The target is a TPR end-of-group domain-containing protein from Bacteroides.

Target sequence: MKERLILFCMLLLCGIGISRAQSDNAKDFDQKEEAIAQKLQQAVNEKNYKEAEKNGKALITLFKEQDENTQKKYSWLIQSYYYNLACFQSLLKKKGEAIKNLELAYDNGFQDYNHMMNDTDLDNLRSDKRFKQCLPK

Starting minibinder sequence: MSRYAESVIEEIEDQARAEGVDEELIRRFRRRAVEKLAGLSPSSKGPLYEGQILRQENRILEAEVEAAAAQ

Every structure and effect on binding described here was predicted by computation, not measured.

## Trial 1: Q15E/Q52A/R59M

With Q15E/Q52A/R59M, predicted binding was essentially unchanged, and the starting design remained the current lead. In the binder's first helix, Q15 had hydrogen-bonded to the backbone of target K73. In its third helix, Q52 had hydrogen-bonded to target Q41, and R59 had formed salt bridges with target D30 and E33. All these bonds disappeared as the binder repositioned, leaving M59 resting against D30. They appeared dispensable, although the swaps could have offset one another.

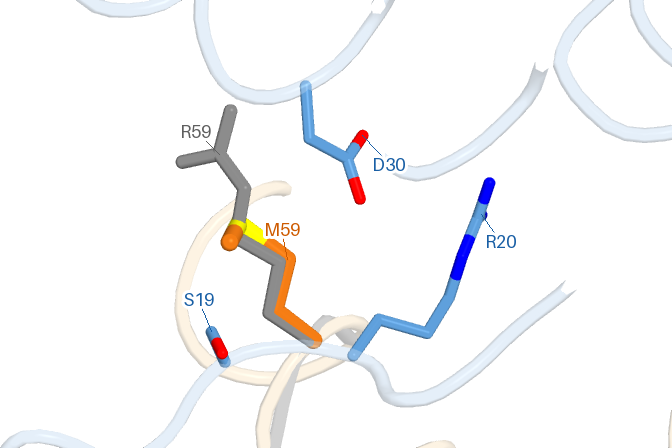
R59M near target D30, with the old binder laid onto the new pose, the old side chain gray, the new one orange and target residues blue. Here and below, any dashes link polar atoms that lie close in one sampled model; a bond that most other predictions lack is treated as absent in the text.

## Trial 2: Y4F/L48A/Q52L

Y4F/L48A/Q52L ranked far lower than the current lead. In the first helix, F4 kept much of the tyrosine's contact, including that with target S80 and F110. In the third, L52 still met target Q41 but could not hydrogen-bond to it, while A48 gave up the leucine's packing against target L40, V44 and N84. That lost nonpolar contact was a plausible cause, though the swaps were not separated.

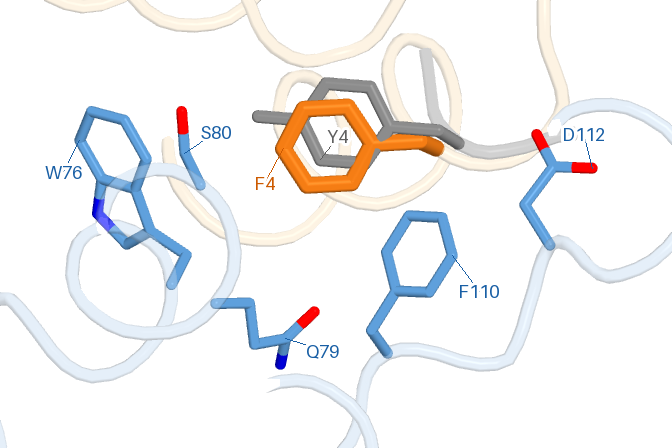
Y4F among target W76, Q79, S80, F110 and D112.

## Trial 3: L48D

L48D alone was predicted to impair binding severely. The packing against target L40, V44 and N84 again vanished, and the binder shifted, with a backbone hydrogen bond to N84 in its place. A short, charged side chain is costly to bury, so this partly nonpolar site probably needed a hydrophobic occupant.

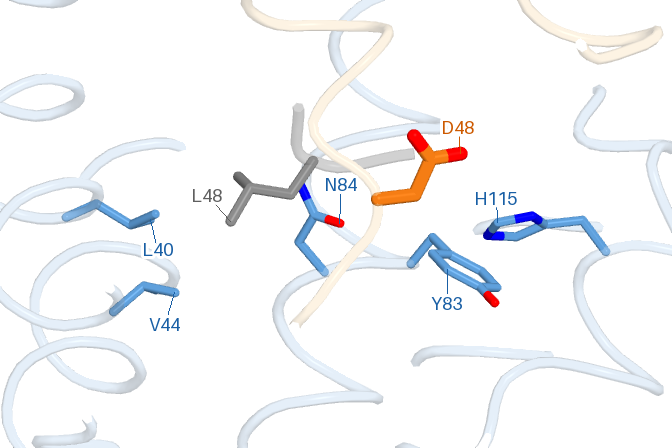
L48D near target L40, V44, Y83 and N84.

## Trial 4: K45S

K45S left predicted binding about the same and was not kept. From the loop before the binder's third helix, K45 had lain against target V44 and Y49, with a hydrogen bond to the latter and a salt bridge to target D121. Serine only grazed target H115. The lysine's contacts apparently added little, perhaps because water competes well for exposed polar groups.

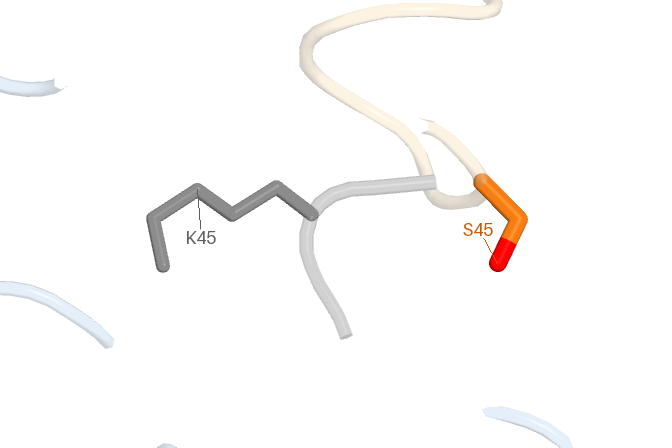
K45S, with the old binder laid onto the new pose and no target residue near enough to be drawn.

## Trial 5: Y4I

Predicted binding was sharply reduced by Y4I. Binder Y4 had rested against target S80, F110 and D112, with its backbone hydrogen-bonded to D112. The isoleucine variant could not be placed reliably on the target, so its contacts were unknown. Hydrophobicity alone seemed insufficient here, since a branched side chain cannot reproduce tyrosine's flat ring or its hydroxyl.

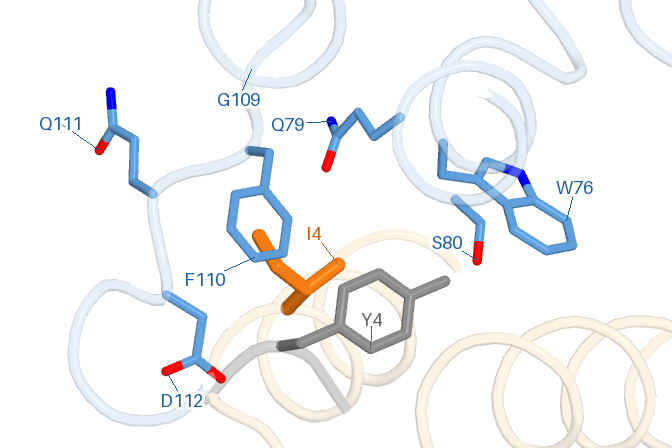
Y4I near target W76, S80, F110 and D112.

## Trial 6: L48W

L48W was predicted to improve binding, and this design became the current lead. Tryptophan kept the contacts with target L40 and N84, left V44, reached target A37, L59 and Y81, and hydrogen-bonded to target Q41. The indole probably filled the site more completely than leucine while offering a polar NH at its edge.

As the binder resettled, its Y4 gained a hydrogen bond to the backbone of target W76, and its Y49 gained one to Q41. Several contacts from the binder's S44 and K45 loop were lost.

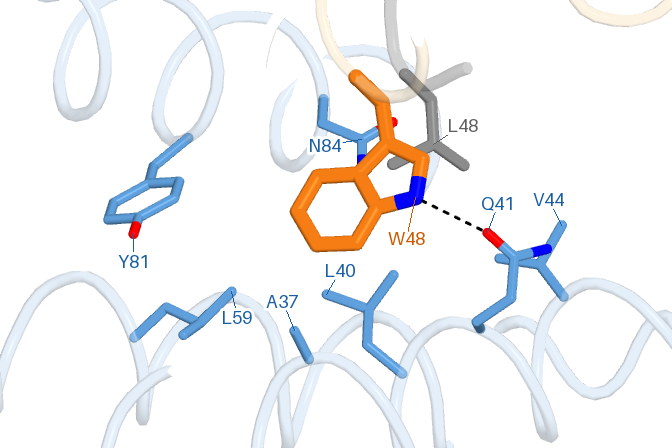
L48W among target A37, L40, Q41, L59, Y81 and N84.

## Trial 7: R55Y/N58I/R59G

R55Y/N58I/R59G was predicted to diminish binding greatly, and no dependable complex emerged. Along the binder's third helix, R55 had paired with target E33 and lain against target W76 and L77, N58 had brushed target Y74, and R59 had paired with target D30 and E34. Removing both arginines from this acidic patch may have been too much, and glycine can destabilize a helix, but no single swap could be blamed.

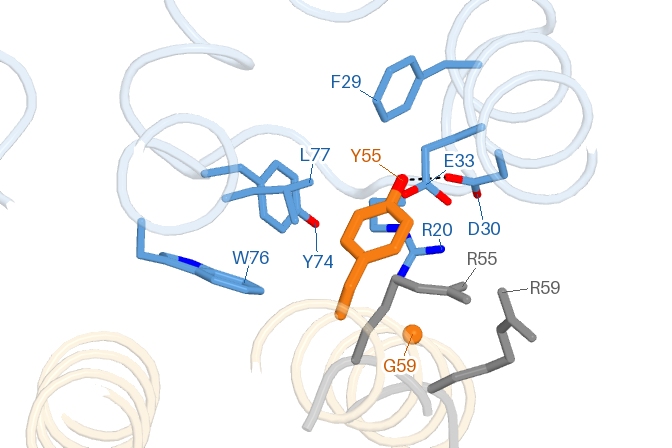
R55Y and R59G near target D30, E33, Y74, W76 and L77.

## Trial 8: Y4H/V8K/E66K

Y4H/V8K/E66K ranked far lower, with the binder's placement left uncertain. The swaps replaced the tyrosine beside target F110, put a charge where V8 had covered target W76, and turned E66, the third helix's salt-bridge partner for target K27, into a like charge. Any of these could have contributed.

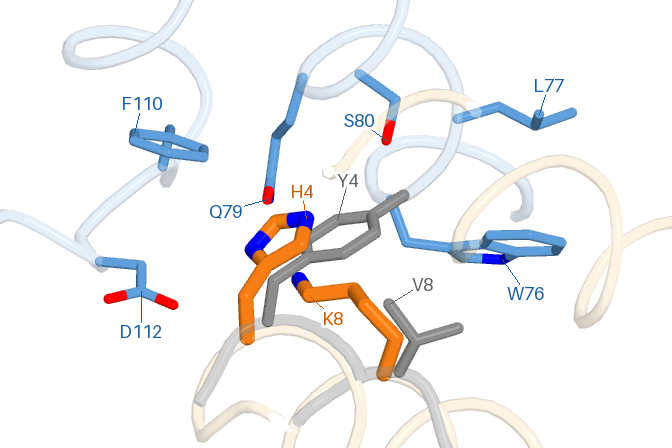
Y4H and V8K near target W76, S80, F110 and D112.

## Trial 9: Q15F

Q15F was predicted to impair binding. Phenylalanine still lay against target K73 but could not make the glutamine's hydrogen bond to its backbone. Because that bond had been lost without net cost in trial 1, a poor fit of the bulky ring may also have mattered.

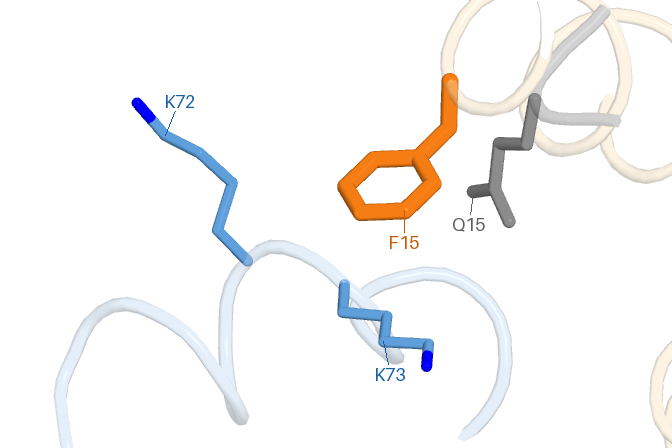
Q15F beside target K72 and K73.

## Trial 10: Q15Y

With Q15Y, predicted binding was also reduced. The ring touched target K73, but its hydroxyl did not restore the backbone bond. Farther away, binder W48 lost contact with target Y81, and binder Y49 with target Q41. Together, the two aromatic swaps suggested that position 15 suited a slimmer polar side chain.

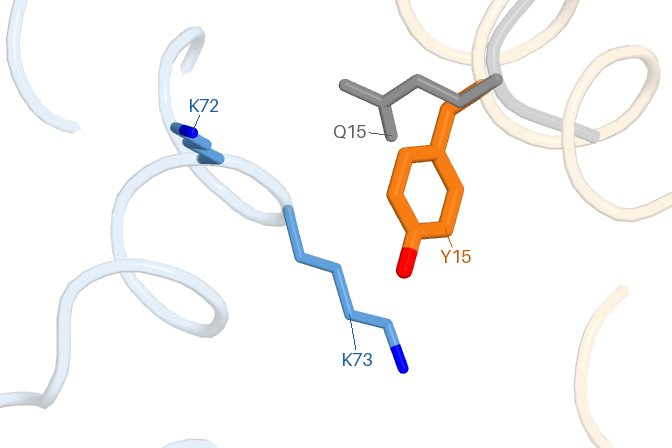
Q15Y beside target K72 and K73.

## Trial 11: R3Y/Y4R/Y49F

R3Y/Y4R/Y49F caused a large drop in predicted binding. Binder Y3 touched target D112 as arginine had. R4 stayed against target F110 and D112 but lost the tyrosine's contact with Q79 and its hydrogen bond to the W76 backbone. F49, lacking a hydroxyl, no longer hydrogen-bonded to target Q41. The binder also moved, drawing its P47 away from target S80 and F110. The damage fitted a preference for tyrosine at position 4, without isolating it.

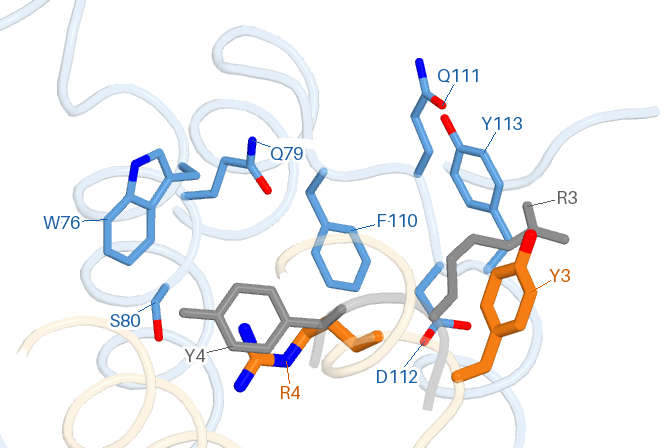
Y4R and R3Y near target W76, Q79, F110 and D112.

## Trial 12: R59N

R59N was predicted to boost binding and joined L48W in the current lead. The arginine's salt bridges with target D30 and E34 gave way to a hydrogen bond from asparagine to D30. A short amide may pay less than a long, flexible arginine to be held in place, though the contacts alone did not explain the gain. An acidic surface did not automatically call for a positive charge.

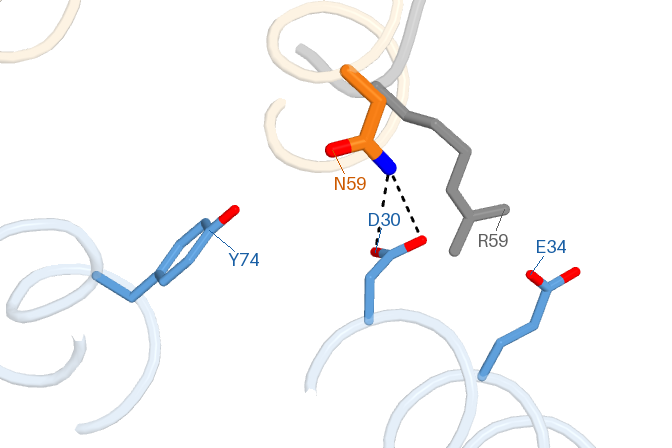
R59N near target D30, E34 and Y74.

## Trial 13: K45Q

K45Q ranked lower than the current lead. By this stage, the loop lysine made only glancing contact with target H115, and glutamine did the same. The contacts offered no explanation for the decline.

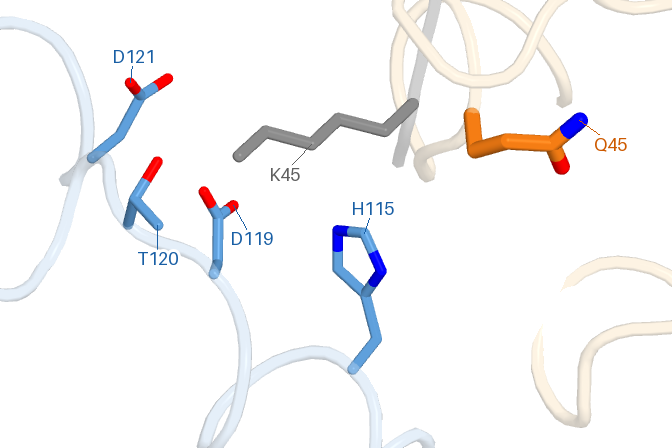
K45Q near target H115, D119, T120 and D121.

## Trial 14: N58Q

Predicted binding was reduced by N58Q. Asparagine had only skimmed target K73 and Y74, whereas the longer glutamine settled against K73. Meanwhile, binder R55 lost its contact with target W76, so the new contact may have come at a neighbor's expense.

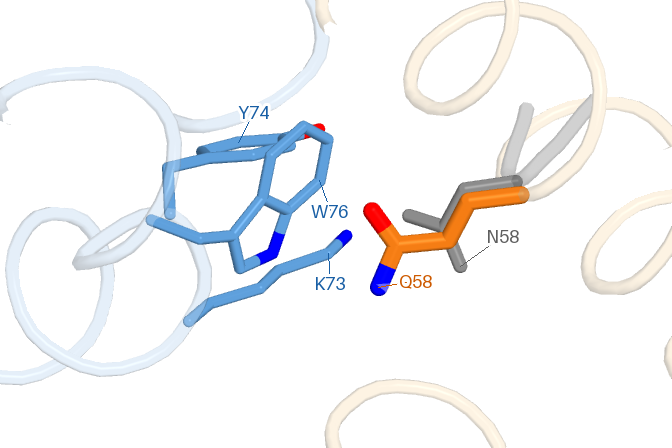
N58Q near target K73, Y74 and W76.

## Trial 15: Q15S/W48M/E62F

Q15S/W48M/E62F was predicted to impair binding heavily. S15 lost the hydrogen bond to the backbone of target K73, and F62, in the third helix, lost the salt bridge to that same lysine. M48 still met target L40 and N84 but gave up the indole's reach to target A37, L59 and Y81 and its bond to Q41. Both sites were stripped at once, so their shares of the loss were unknown.

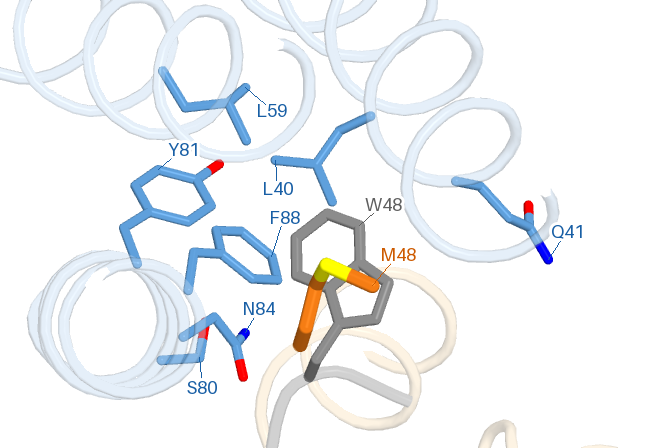
W48M among target L40, Q41, L59, Y81 and N84.

## Trial 16: V8A/R55H/N58Q

V8A/R55H/N58Q improved predicted binding, and all three swaps passed into the current lead. Binder R55 had formed salt bridges with target D30 and E33. H55 hydrogen-bonded to both and to target Y74, and nestled against Y74 and L77. A compact ring that can donate and accept hydrogen bonds plausibly suited this mix of acidic and hydrophobic groups.

A8 kept the valine's contact with target W76, binder E11 gained one, and Q58 touched the target only lightly. Since N58Q alone had ranked lower, the benefit probably came from the other swaps or from the combination.

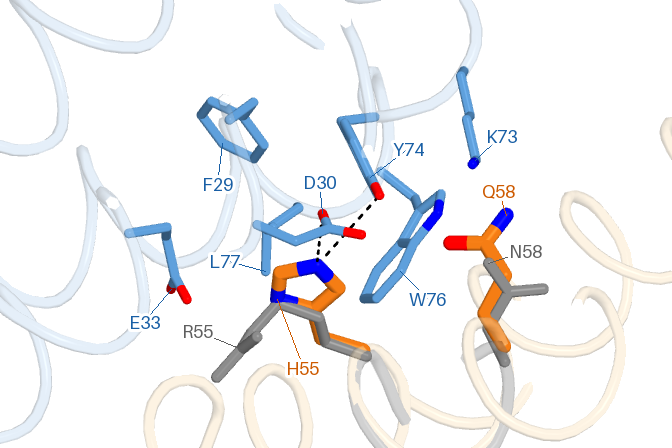
R55H and N58Q near target D30, E33, K73, Y74, W76 and L77.

## Trial 17: R3Q

R3Q made no appreciable difference to predicted binding and was not carried forward. Near the start of the binder's first helix, R3 had hydrogen-bonded to target Q111 and rested against D112. Q3 stayed against D112 and bonded to both residues through backbone groups, while binder N59 lost its bond to target D30. The positive charge at position 3 seemed unnecessary.

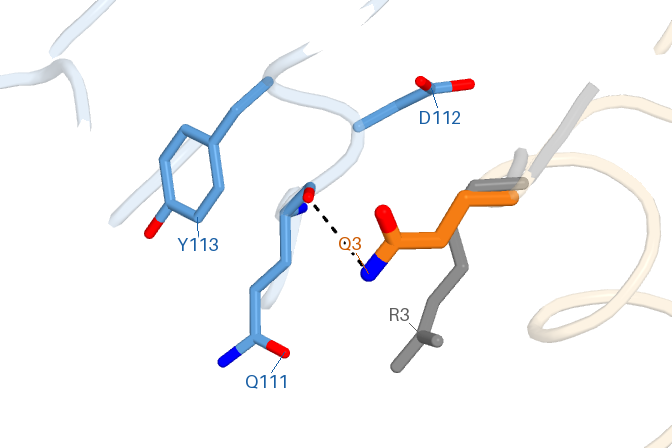
R3Q beside target Q111, D112 and Y113.

## Trial 18: E11S

E11S ranked about level with the current lead, which stayed in place. Glutamate and serine both lay against target W76 from the binder's first helix, suggesting that this contact needed neither a long side chain nor a negative charge.

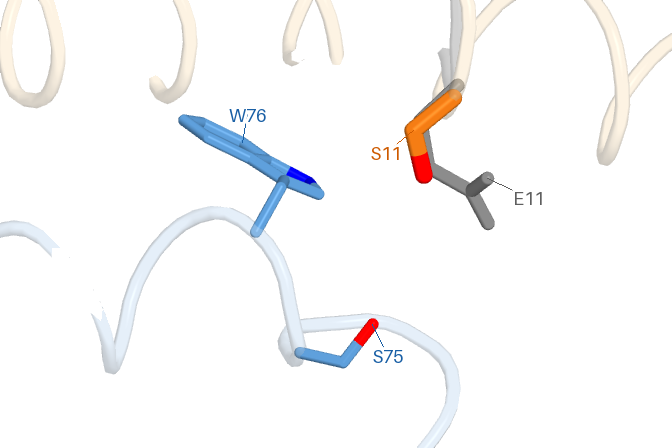
E11S beside target S75 and W76.

## Trial 19: Y4R/W48Y/Q58W

Y4R/W48Y/Q58W was predicted to diminish binding drastically, and the modelled complex was too uncertain to reveal new contacts. The swaps removed the tyrosine beside target F110, exchanged the indole between target L40 and Y81 for a smaller ring, and added bulk where Q58 had skirted target K73, Y74 and W76. The result could not show whether tyrosine alone would have been tolerated at position 48.

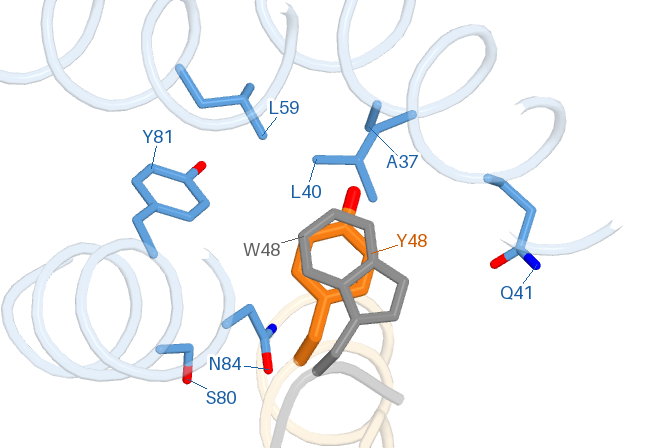
W48Y among target A37, L40, Q41, L59, Y81 and N84.

## What the predictions favor

The best design came from trial 16 and carried V8A/L48W/R55H/N58Q/R59N. It ranked far higher than the starting design, and its interface was predicted with confidence.

Final sequence: MSRYAESAIEEIEDQARAEGVDEELIRRFRRRAVEKLAGLSPSSKGPWYEGQILHQEQNILEAEVEAAAAQ

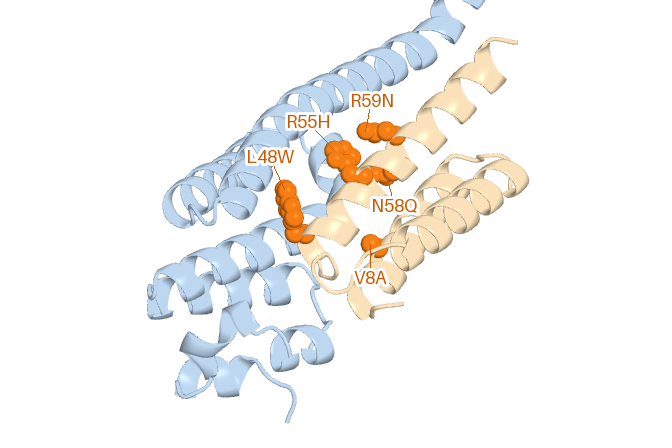
The final complex, with the target pale blue, the binder pale orange and the side chains that differ from the start shown as orange spheres.

The predictions favored two aromatic anchors on the binder. One was tryptophan at position 48, lying among target A37, L40, L59, Y81 and N84 and hydrogen-bonding to Q41. The other was tyrosine at position 4, against target Q79, S80, F110 and D112 and bonded to the W76 backbone. Around them, binder A8, E11, I12 and L54 covered target W76, and binder P47 met target Y83, F110 and H115.

At the target's acidic D30 and E33, the predictions favored compact hydrogen-bonding side chains: asparagine at binder position 59 and, as part of a combined change, histidine at 55. Glutamine suited position 15, beside the backbone of target K72 and K73. Binder E62 and E66 paired with target K73 and K27, although neither was tested alone. Positions 3 and 11 accepted neutral polar replacements.

The changes to avoid were an aromatic ring at position 15, a small or acidic residue at 48, and loss of the tyrosine at 4. Every design that replaced Y4, alone or alongside other swaps, ranked far lower.